# Mutating a nanobody against a mycobacterial monooxygenase

The target is an antibiotic biosynthesis monooxygenase from Mycobacteriaceae.

Target sequence: MSPTLLHLPILAGQTPETKEFLAELSGPRAQAYAESQRALEVGKEAWFITRSGDDDILVAYLESVDFAVALQRMSASAQPFDRWFKDRLRSCTGLDLDNPPAMSLPELAAYYTES

Starting nanobody, numbered sequentially along the chain: QVQLVESGGGPVEAGGSLRLSCAASGRTFSIGYMAWFRQAPGKEREFLSVLSWDDGSTSIADSVKGRFTMSRDPAKITVYLQMNGLKPEDTAVYYCAALPREYTVGGDHPGWYKDWGQGTQVTVSS

Structure prediction before any mutation:
């Protein structure tokens, strides 16, 4: 699996909604989230909120078989959880996963795993 | 902070061409993406194009694909919008915007962009 790192803007005033969205992934939607991640062949995903100046940034770290394929599959998905996920992410960040923009992904510089 | 100044707007006849410029100054090392938007009276800002500063690659909105082209001059820290085949519905204020390098995506949401120019008016007569 290959690591990917994303830095996404959080839209003005949307940090509380972003925290609620992420909490649902660990809470009531955890089973649907796991099923979606398996379909995308994503083995690990972690979300962080950090600050840069006056802005909050949503940081995603994930490990997948193929990030471009995962992104294409999510874009094409009409599954109810995936619709909800895409709508919530768009509300929080403006990122439209139905039409993903070009991305300038950070270079993987070092990586350790026990397996 | 990055300061952005658009130029090159003005009146043009339908079918004509214009080239807009946006020069950046200030903390220009922090630029990751630059984008063009426009706003017609009574409408919301419309995304037109975005350029990644790292490699110069661009993405163009479908509504203007084939007519508008975005480019840059890295020595002048300037981006351009070449507009061909102009139509009266292209009449708008055209804005340049910049997104910091720390973000991994450049895209079409105006709320992503932290620094904006003052705009330049394009008026297309029939």
């Amino acid at each position: 699996m290959s690591p990917t790192l994303l830095h996404l803007p959080i839209l003005a005033g949307q940090t509380p909604e972003t925290k609620e969205f992420l909490a649902e992934l660990s809470g009531p939607r955890a089973q649907a989230y796991a099923e979606s991640q398996r379909a995308l062949e994503v083995g690990k995903e972690a979300w962080f909120i950090t600050r840069s100046g006056d802005d909050d940034i949503l940081v995603a770290y994930l490990e997948s078989v193929d990030f471009a394929v995962a992104l294409q599959r999510m874009s094409a998905s009409a599954q109810p959880f995936d619709r909800w996920f895409k709508d919530r992410l768009r509300s929080c960040t403006g990122l439209d996963l139905d039409n993903p923009p070009a991305m300038s992904l950070p270079e993987l510089a070092a990586y350790y795993t026990e397996s | 902070q990055v300061q952005l100044v658009e130029s090159g707007g003005g009146p043009v006849e339908a079918g004509g061409s214009l080239r807009l410029s946006c020069a950046a100054s200030g903390r220009t090392f922090s630029i990751g993406y630059m984008a063009w938007f426009r706003q017609a009276p009574g409408k919301e800002r419309e995304f037109l194009s975005v350029l990644s500063w790292d490699d110069g690659s661009t993405s163009i909105a479908d509504s203007v694909k084939g007519r508008f082209t975005m480019s840059r001059d890295p020595a002048k820290i300037t981006v351009y919008l070449q507009m061909n085949g102009l139509k009266p519905e292209d009449t708008a204020v055209y804005y340049c915007a910049a997104l910091p390098r720390e973000y991994t995506v450049g895209g079409d949401h105006p709320g992503w962009y932290k620094d904006w120019g003052q705009g330049t008016q394009v008026t297309v007569s029939s």

All structures and binding outcomes here are computed by a model, not measured.

## 1. H109W

In the binder's CDR3 loop, His109 rests against target Leu11 and Gly94. Were the binder to carry H109W, how would it fare relative to the starting design, our first incumbent?

Result: Likely worse. Trp109 keeps the contact with target Leu11 but loses Gly94. The larger ring system may fit this stretch of loop less well than compact histidine.

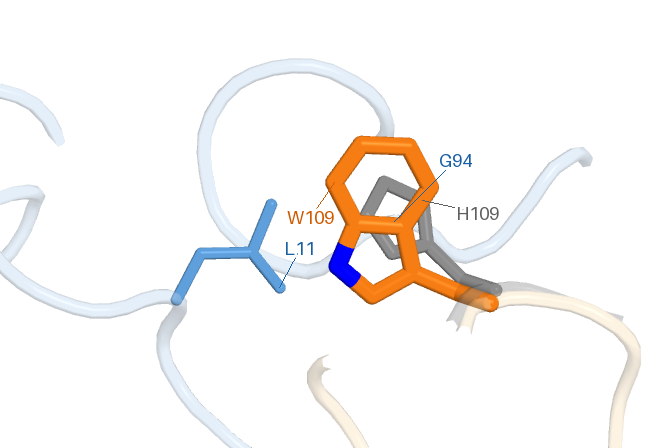
H109W beside target Leu11 and Gly94, with the old side chain gray, the new one orange and target residues blue. Each close-up shows one of several predicted models, with close polar atoms joined by dashes; some don't hold up in repeat predictions, and the text doesn't count them.

## 2. Y103E

Binder Tyr103, in CDR3, lies against target Leu8, Pro9 and Ile57. How does the Y103E variant bind compared with the incumbent?

Result: It is predicted to bind far more weakly, and the model cannot place it with confidence. These target strand residues are nonpolar, so exchanging an aromatic ring for a charge probably sacrifices packing and makes burial costly.

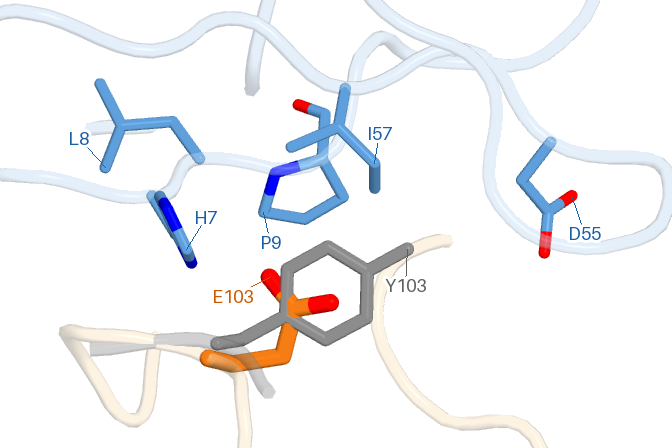
Y103E with target His7, Leu8, Pro9, Asp55 and Ile57.

## 3. T104I/G107K

Binder Thr104 contacts target Leu6, His7 and Pro106. Its backbone pairs with those of target His7 and Ser104, and its side chain also hydrogen-bonds to the His7 backbone. Binder Gly107 grazes target Pro101. Is there any binding benefit from T104I/G107K?

Result: None. It is a large predicted liability, with no reliable docked structure. Isoleucine lacks threonine's hydrogen-bonding hydroxyl, and lysine may crowd the loop, so either mutation could be responsible.

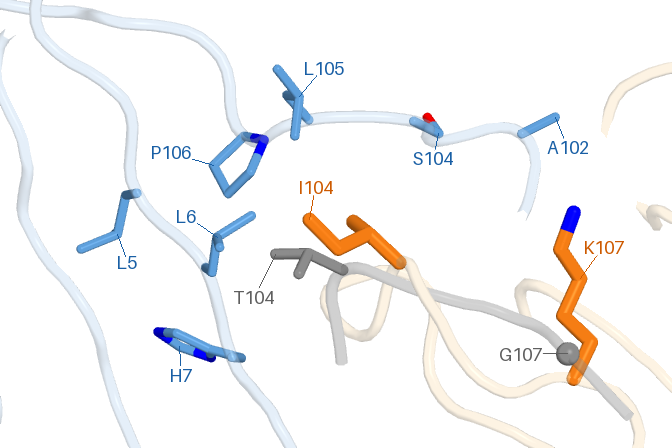
T104I/G107K with target Leu6, His7, Ala102, Ser104 and Pro106.

## 4. E102T/K114N

In CDR3, Glu102 hydrogen-bonds to target Ser52, and Lys114 forms a salt bridge with target Asp55. Could E102T/K114N weaken the interaction?

Result: Yes, it likely does. Thr102 only brushes target His7, and Asn114 makes no lasting contact. Binder Gly106 gains a backbone hydrogen bond with target Ala102, which apparently does not compensate. The lost salt bridge is a plausible cause, though the two mutations cannot be separated.

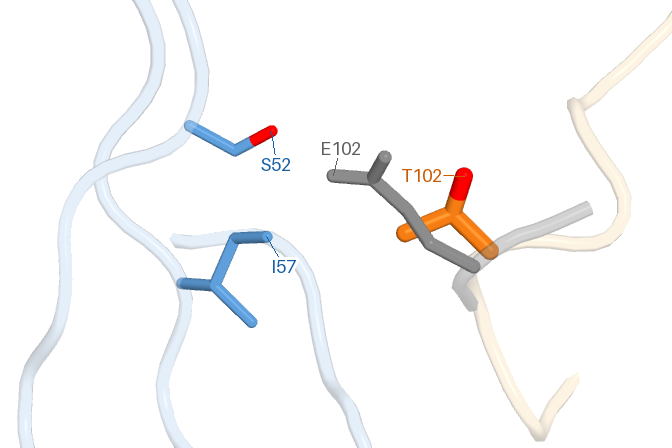
E102T with target Ser52 and Ile57.

## 5. K114Y

The incumbent's Lys114 pairs with target Asp55. Were the binder to carry K114Y, how would it fare?

Result: Likely far worse, and its position on the target becomes uncertain. A long, flexible, positive side chain seems to suit this aspartate, whereas tyrosine is neutral and its rigid ring may be hard to accommodate.

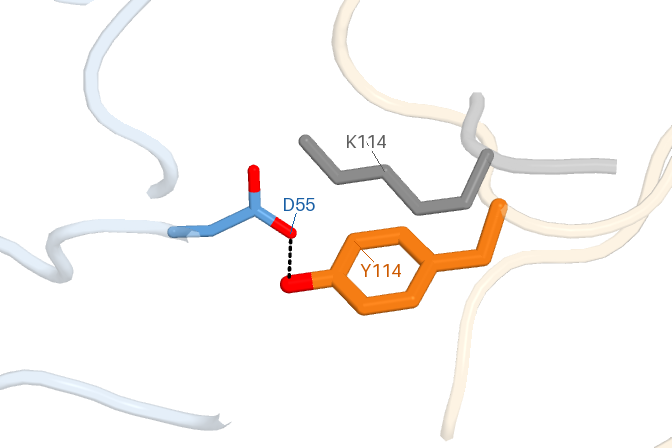
K114Y with target Asp55.

## 6. Y103F/G106W

Binder Tyr103 covers target Leu8, Pro9 and Ile57, while binder Gly106 makes only glancing contact with target Pro101 and Ala102. How does the Y103F/G106W variant bind compared with the incumbent?

Result: It is predicted to bind more tightly and becomes the incumbent. Phe103 keeps the same partners without a hydroxyl. Trp106 packs against target Ala102 and Met103, pairs its backbone with that of Ala102, and hydrogen-bonds to target Ser104. Nearby contacts shift, with binder Trp112 trading target Leu95 for Pro101. Filling the space beside the glycine probably helps, but neither mutation is tested alone.

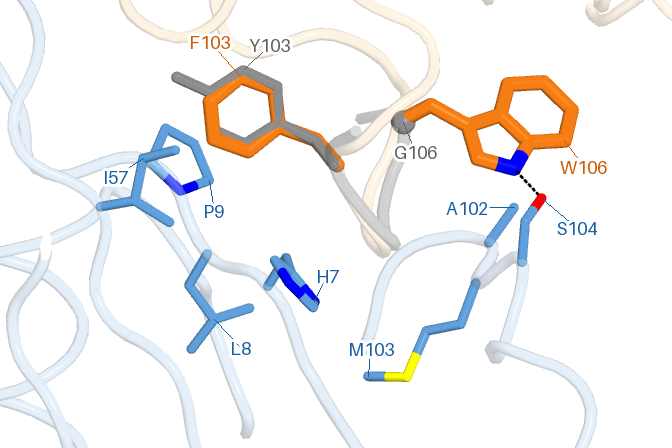
Y103F/G106W with target Leu8, Pro9, Ile57, Ala102, Met103 and Ser104.

## 7. F103Y/T104F

Binder Phe103 sits on target Leu8, Pro9 and Ile57. Binder Thr104 now touches target Leu6, His7 and Leu105, and hydrogen-bonds with His7 and Ser104. Is there any binding benefit from F103Y/T104F?

Result: No. Predicted binding falls sharply, and no dependable complex emerges. The starting design accommodates Tyr103, so suspicion falls on Phe104, which removes a hydroxyl and puts a bulky ring where the backbones must approach closely.

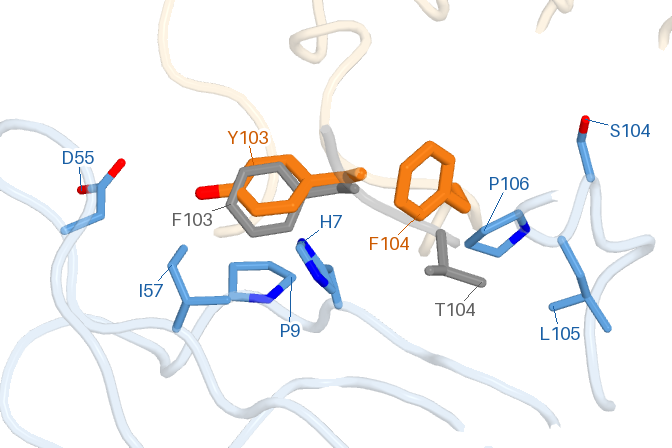
T104F/F103Y with target His7, Pro9, Ile57, Ser104 and Leu105.

## 8. E102I

Binder Glu102 hydrogen-bonds to Ser52 on a target strand. Could E102I weaken the interaction?

Result: Unlikely; it should strengthen it, and this design becomes the incumbent. Ile102 gives up the hydrogen bond and packs against target His7 and Ile57. Extending the nonpolar contact beside binder Phe103 seems to be worth more than that bond. The smaller threonine in design 4 makes little contact here.

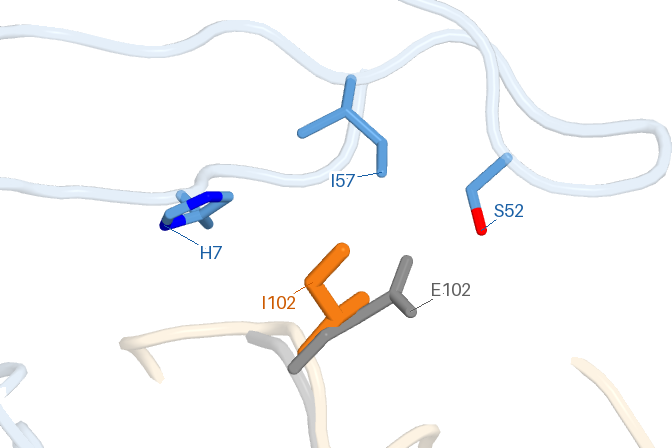
E102I with target His7, Ser52 and Ile57.

## 9. F103Y/T104F/W106E

Binder Phe103 covers target Leu8, Pro9 and Ile57, Thr104 bonds with target His7 and Ser104, and Trp106 engages target Ala102, Met103 and Ser104. Were the binder to carry F103Y/T104F/W106E, how would it fare?

Result: Likely far worse, with no trustworthy placement. Glutamate would be a poor substitute for a ring against alanine and methionine. However, the other two mutations already cause a large predicted loss in design 7, so this says little about W106E.

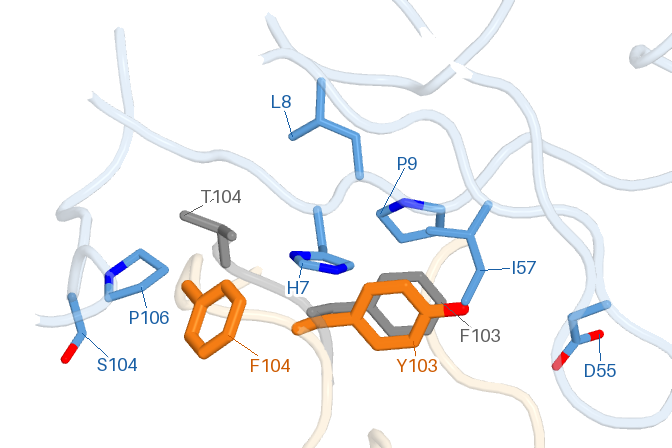
T104F/F103Y with target His7, Leu8, Pro9, Ile57 and Ser104.

## 10. I102S/T104I

Binder Ile102 leans on target His7 and Ile57, and binder Thr104 hydrogen-bonds with target His7 and Ser104. How does the I102S/T104I variant bind compared with the incumbent?

Result: It is expected to bind far more weakly, and its docking is unresolved. Serine is probably too small to replace the packing of Ile102. T104I also appears in design 3, pointing again to the missing hydroxyl, although that mutation is never isolated.

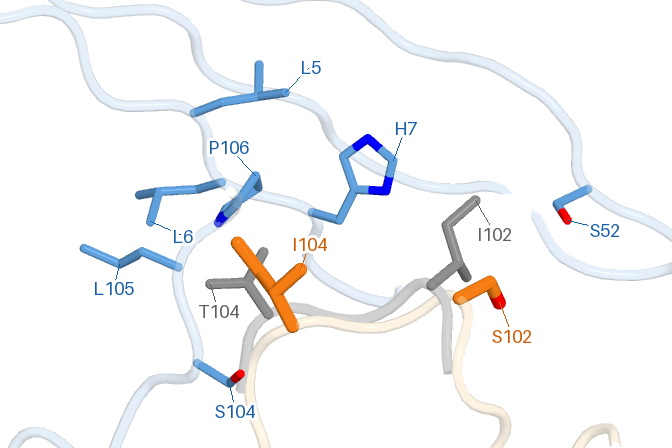
T104I/I102S with target Leu6, His7, Ser52, Ser104 and Leu105.

## 11. I102G/V105D/G111S

Binder Ile102 contacts target His7 and Ile57, Val105 nestles among target Leu8, Pro9, Pro101 and Met103, and Gly111 grazes target Leu11. Is there any binding benefit from I102G/V105D/G111S?

Result: None. It is a severe predicted liability, and the model finds no convincing arrangement. Aspartate in the nonpolar site of Val105 is a strong suspect. Glycine also strips away the side chain at binder position 102, and the effect of Ser111 is unknown.

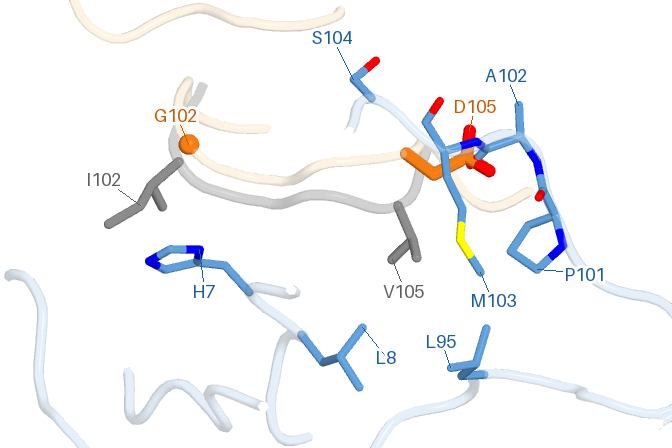
V105D/I102G laid onto the incumbent's pose, with target His7, Leu8, Pro101 and Met103.

## 12. I102R/F103W/V105L

Binder Ile102, Phe103 and Val105 together cover target His7, Leu8, Pro9, Ile57, Pro101 and Met103. Could I102R/F103W/V105L weaken the interaction?

Result: Yes, it likely weakens it greatly, leaving the binding mode uncertain. All three side chains grow, and arginine adds a charge. Overcrowding is a reasonable inference, since tryptophan and leucine keep the nonpolar character but change the shape. No single mutation can be blamed.

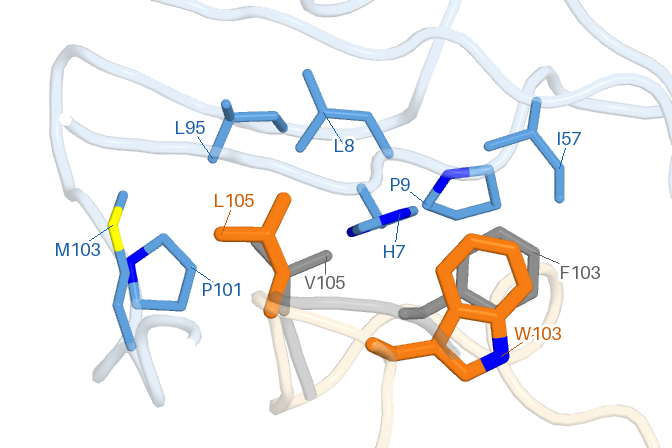
V105L/F103W with target Leu8, Pro9, Ile57, Pro101 and Met103.

## 13. S52N/L99Q/P100S

The binder's own Ser52, in CDR2, and its Leu99 and Pro100, in CDR3, make no persistent contact with the target. Were the binder to carry S52N/L99Q/P100S, how would it fare?

Result: Likely better, and it becomes the incumbent. Asn52 reaches target Ser104 with a hydrogen bond, and binder Thr104 shifts from target Leu105 back to Pro106. Gln99 and Ser100 stay out of contact. The new bond may explain the gain, but so might a change in how CDR3 is supported.

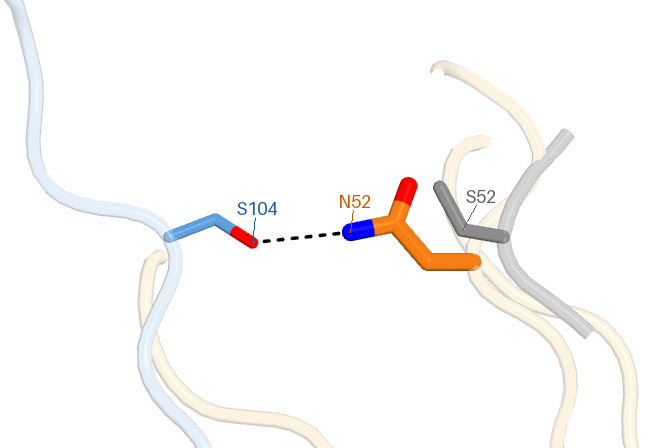
S52N with target Ser104.

## 14. W112Q

Binder Trp112, in CDR3, lies against target Pro9, Gly94 and Pro101 and hydrogen-bonds to the backbone of target Thr93. How does the W112Q variant bind compared with the incumbent?

Result: It is predicted to bind more weakly. Gln112 keeps the Thr93 bond and adds one to the Gly94 backbone, but loses Pro101. Binder Lys114 regains its salt bridge with target Asp55, while binder Trp106 loses its hydrogen bonds to target Ala102 and Ser104. The broad ring probably helps seat the whole loop.

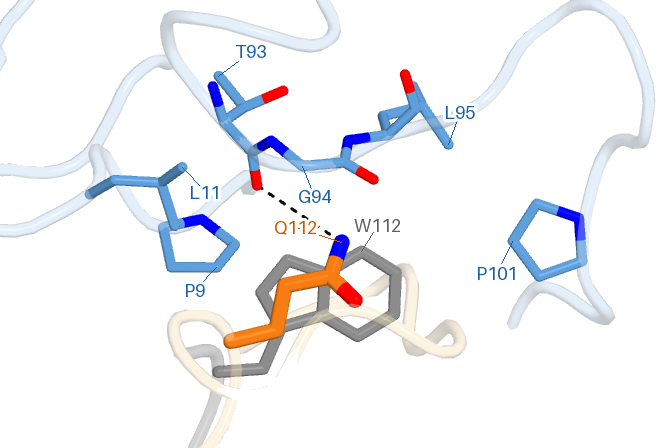
W112Q with target Pro9, Thr93, Gly94 and Pro101.

## 15. Y33F/W112Q/K114T

Binder Tyr33, in CDR1, now just brushes target Ser104. Trp112 engages target Pro9, Thr93, Gly94 and Pro101, and Lys114 rests against target Asp55. Is there any binding benefit from Y33F/W112Q/K114T?

Result: None. It is a large predicted liability. Phe33 drifts out of contact, and Thr114 hardly reaches target Asp55. Gln112 again loses target Pro101, and binder Trp106 loses the same hydrogen bonds. The drop exceeds that of W112Q alone, suggesting a further cost from Y33F, K114T or both.

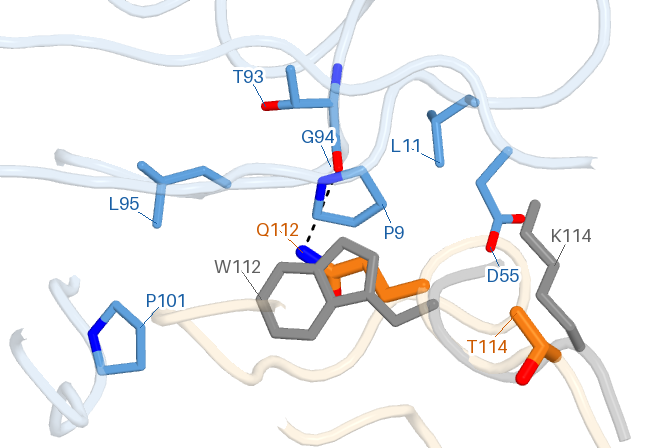
W112Q/K114T with target Pro9, Asp55, Thr93, Gly94 and Pro101.

## 16. Y33W/F103H/H109Q

Binder Tyr33 skims target Ser104, Phe103 covers target His7, Leu8, Pro9 and Ile57, and His109 touches target Leu11 and Gly94. Could Y33W/F103H/H109Q weaken the interaction?

Result: Yes, it likely does. Trp33 packs against target Ser104, but His103 keeps only Pro9 and Gln109 merely grazes Gly94. Binder Trp106 also loses target Met103. The smaller, more polar ring at binder position 103 plausibly contributes, though the three mutations are not separated.

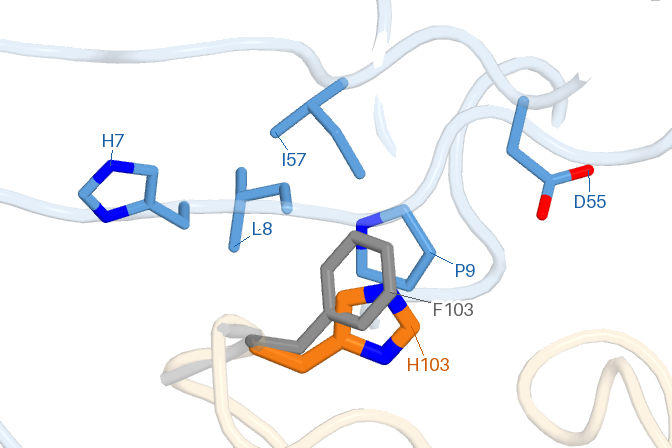
F103H with target His7, Leu8, Pro9 and Ile57.

## 17. H109Y

Binder His109 sits against target Leu11 and Gly94. Were the binder to carry H109Y, how would it fare relative to the incumbent?

Result: Likely worse. Tyr109 keeps both partners. Binder Phe103 loses target His7, but the backbone of Ile102 gains a hydrogen bond to that residue, and Lys114 forms a salt bridge with target Asp55. These contacts do not clearly explain the decline.

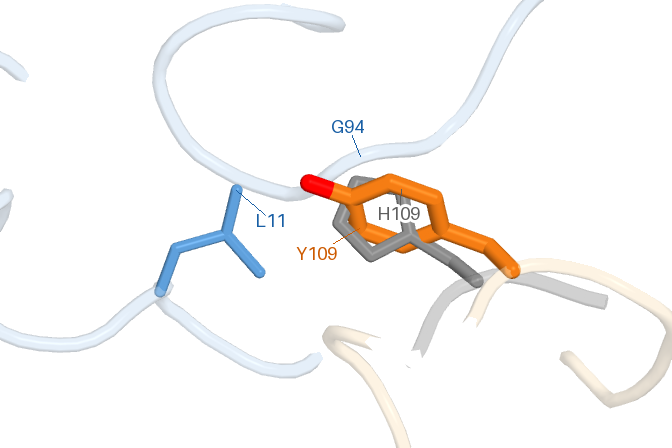
H109Y with target Leu11 and Gly94.

## The best design and what the target favors

Design 13 is the best overall, carrying S52N/L99Q/P100S/E102I/Y103F/G106W. It is predicted to bind far better than the starting nanobody, with a confidently modelled interface.

Final sequence: QVQLVESGGGPVEAGGSLRLSCAASGRTFSIGYMAWFRQAPGKEREFLSVLNWDDGSTSIADSVKGRFTMSRDPAKITVYLQMNGLKPEDTAVYYCAAQSRIFTVWGDHPGWYKDWGQGTQVTVSS

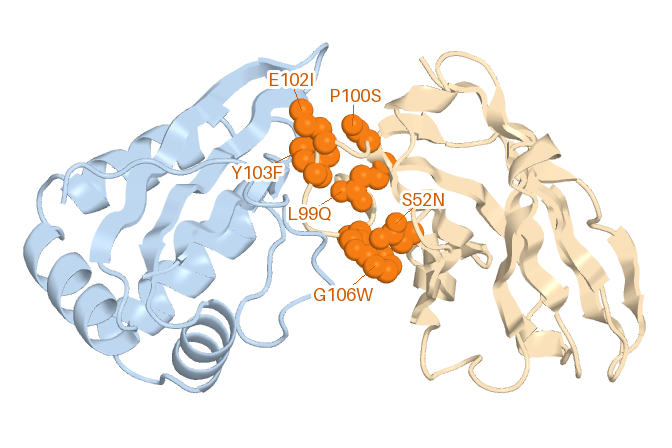
The final complex, with the target pale blue, the binder pale orange and the side chains that differ from the start as orange spheres.

The predictions favor an interface carried by CDR3. At its center, binder Thr104 pairs its backbone with target His7 and Ser104 and supplies a small hydrogen-bonding side chain. Around it, the target favors well-fitted nonpolar groups: binder Ile102 and Phe103 over target His7, Leu8, Pro9 and Ile57, binder Val105 among target Leu8, Pro101 and Met103, and binder Trp106 against target Ala102 and Met103.

At the edges, the predictions favor compact His109 beside target Leu11 and Gly94, broad Trp112 across target Pro9, Gly94 and Pro101, and long, positive Lys114 near target Asp55. Binder Asn52 offers a hydrogen bond to target Ser104, though its benefit, like that of Phe103 and Trp106, is seen only in combination.

Single mutations argue against glutamate at binder position 103, larger rings at 109, glutamine at 112 and tyrosine at 114. Combined mutations suggest also avoiding larger nonpolar residues at 104, a charge at 105, very small residues at 102, and enlarging 102, 103 and 105 together.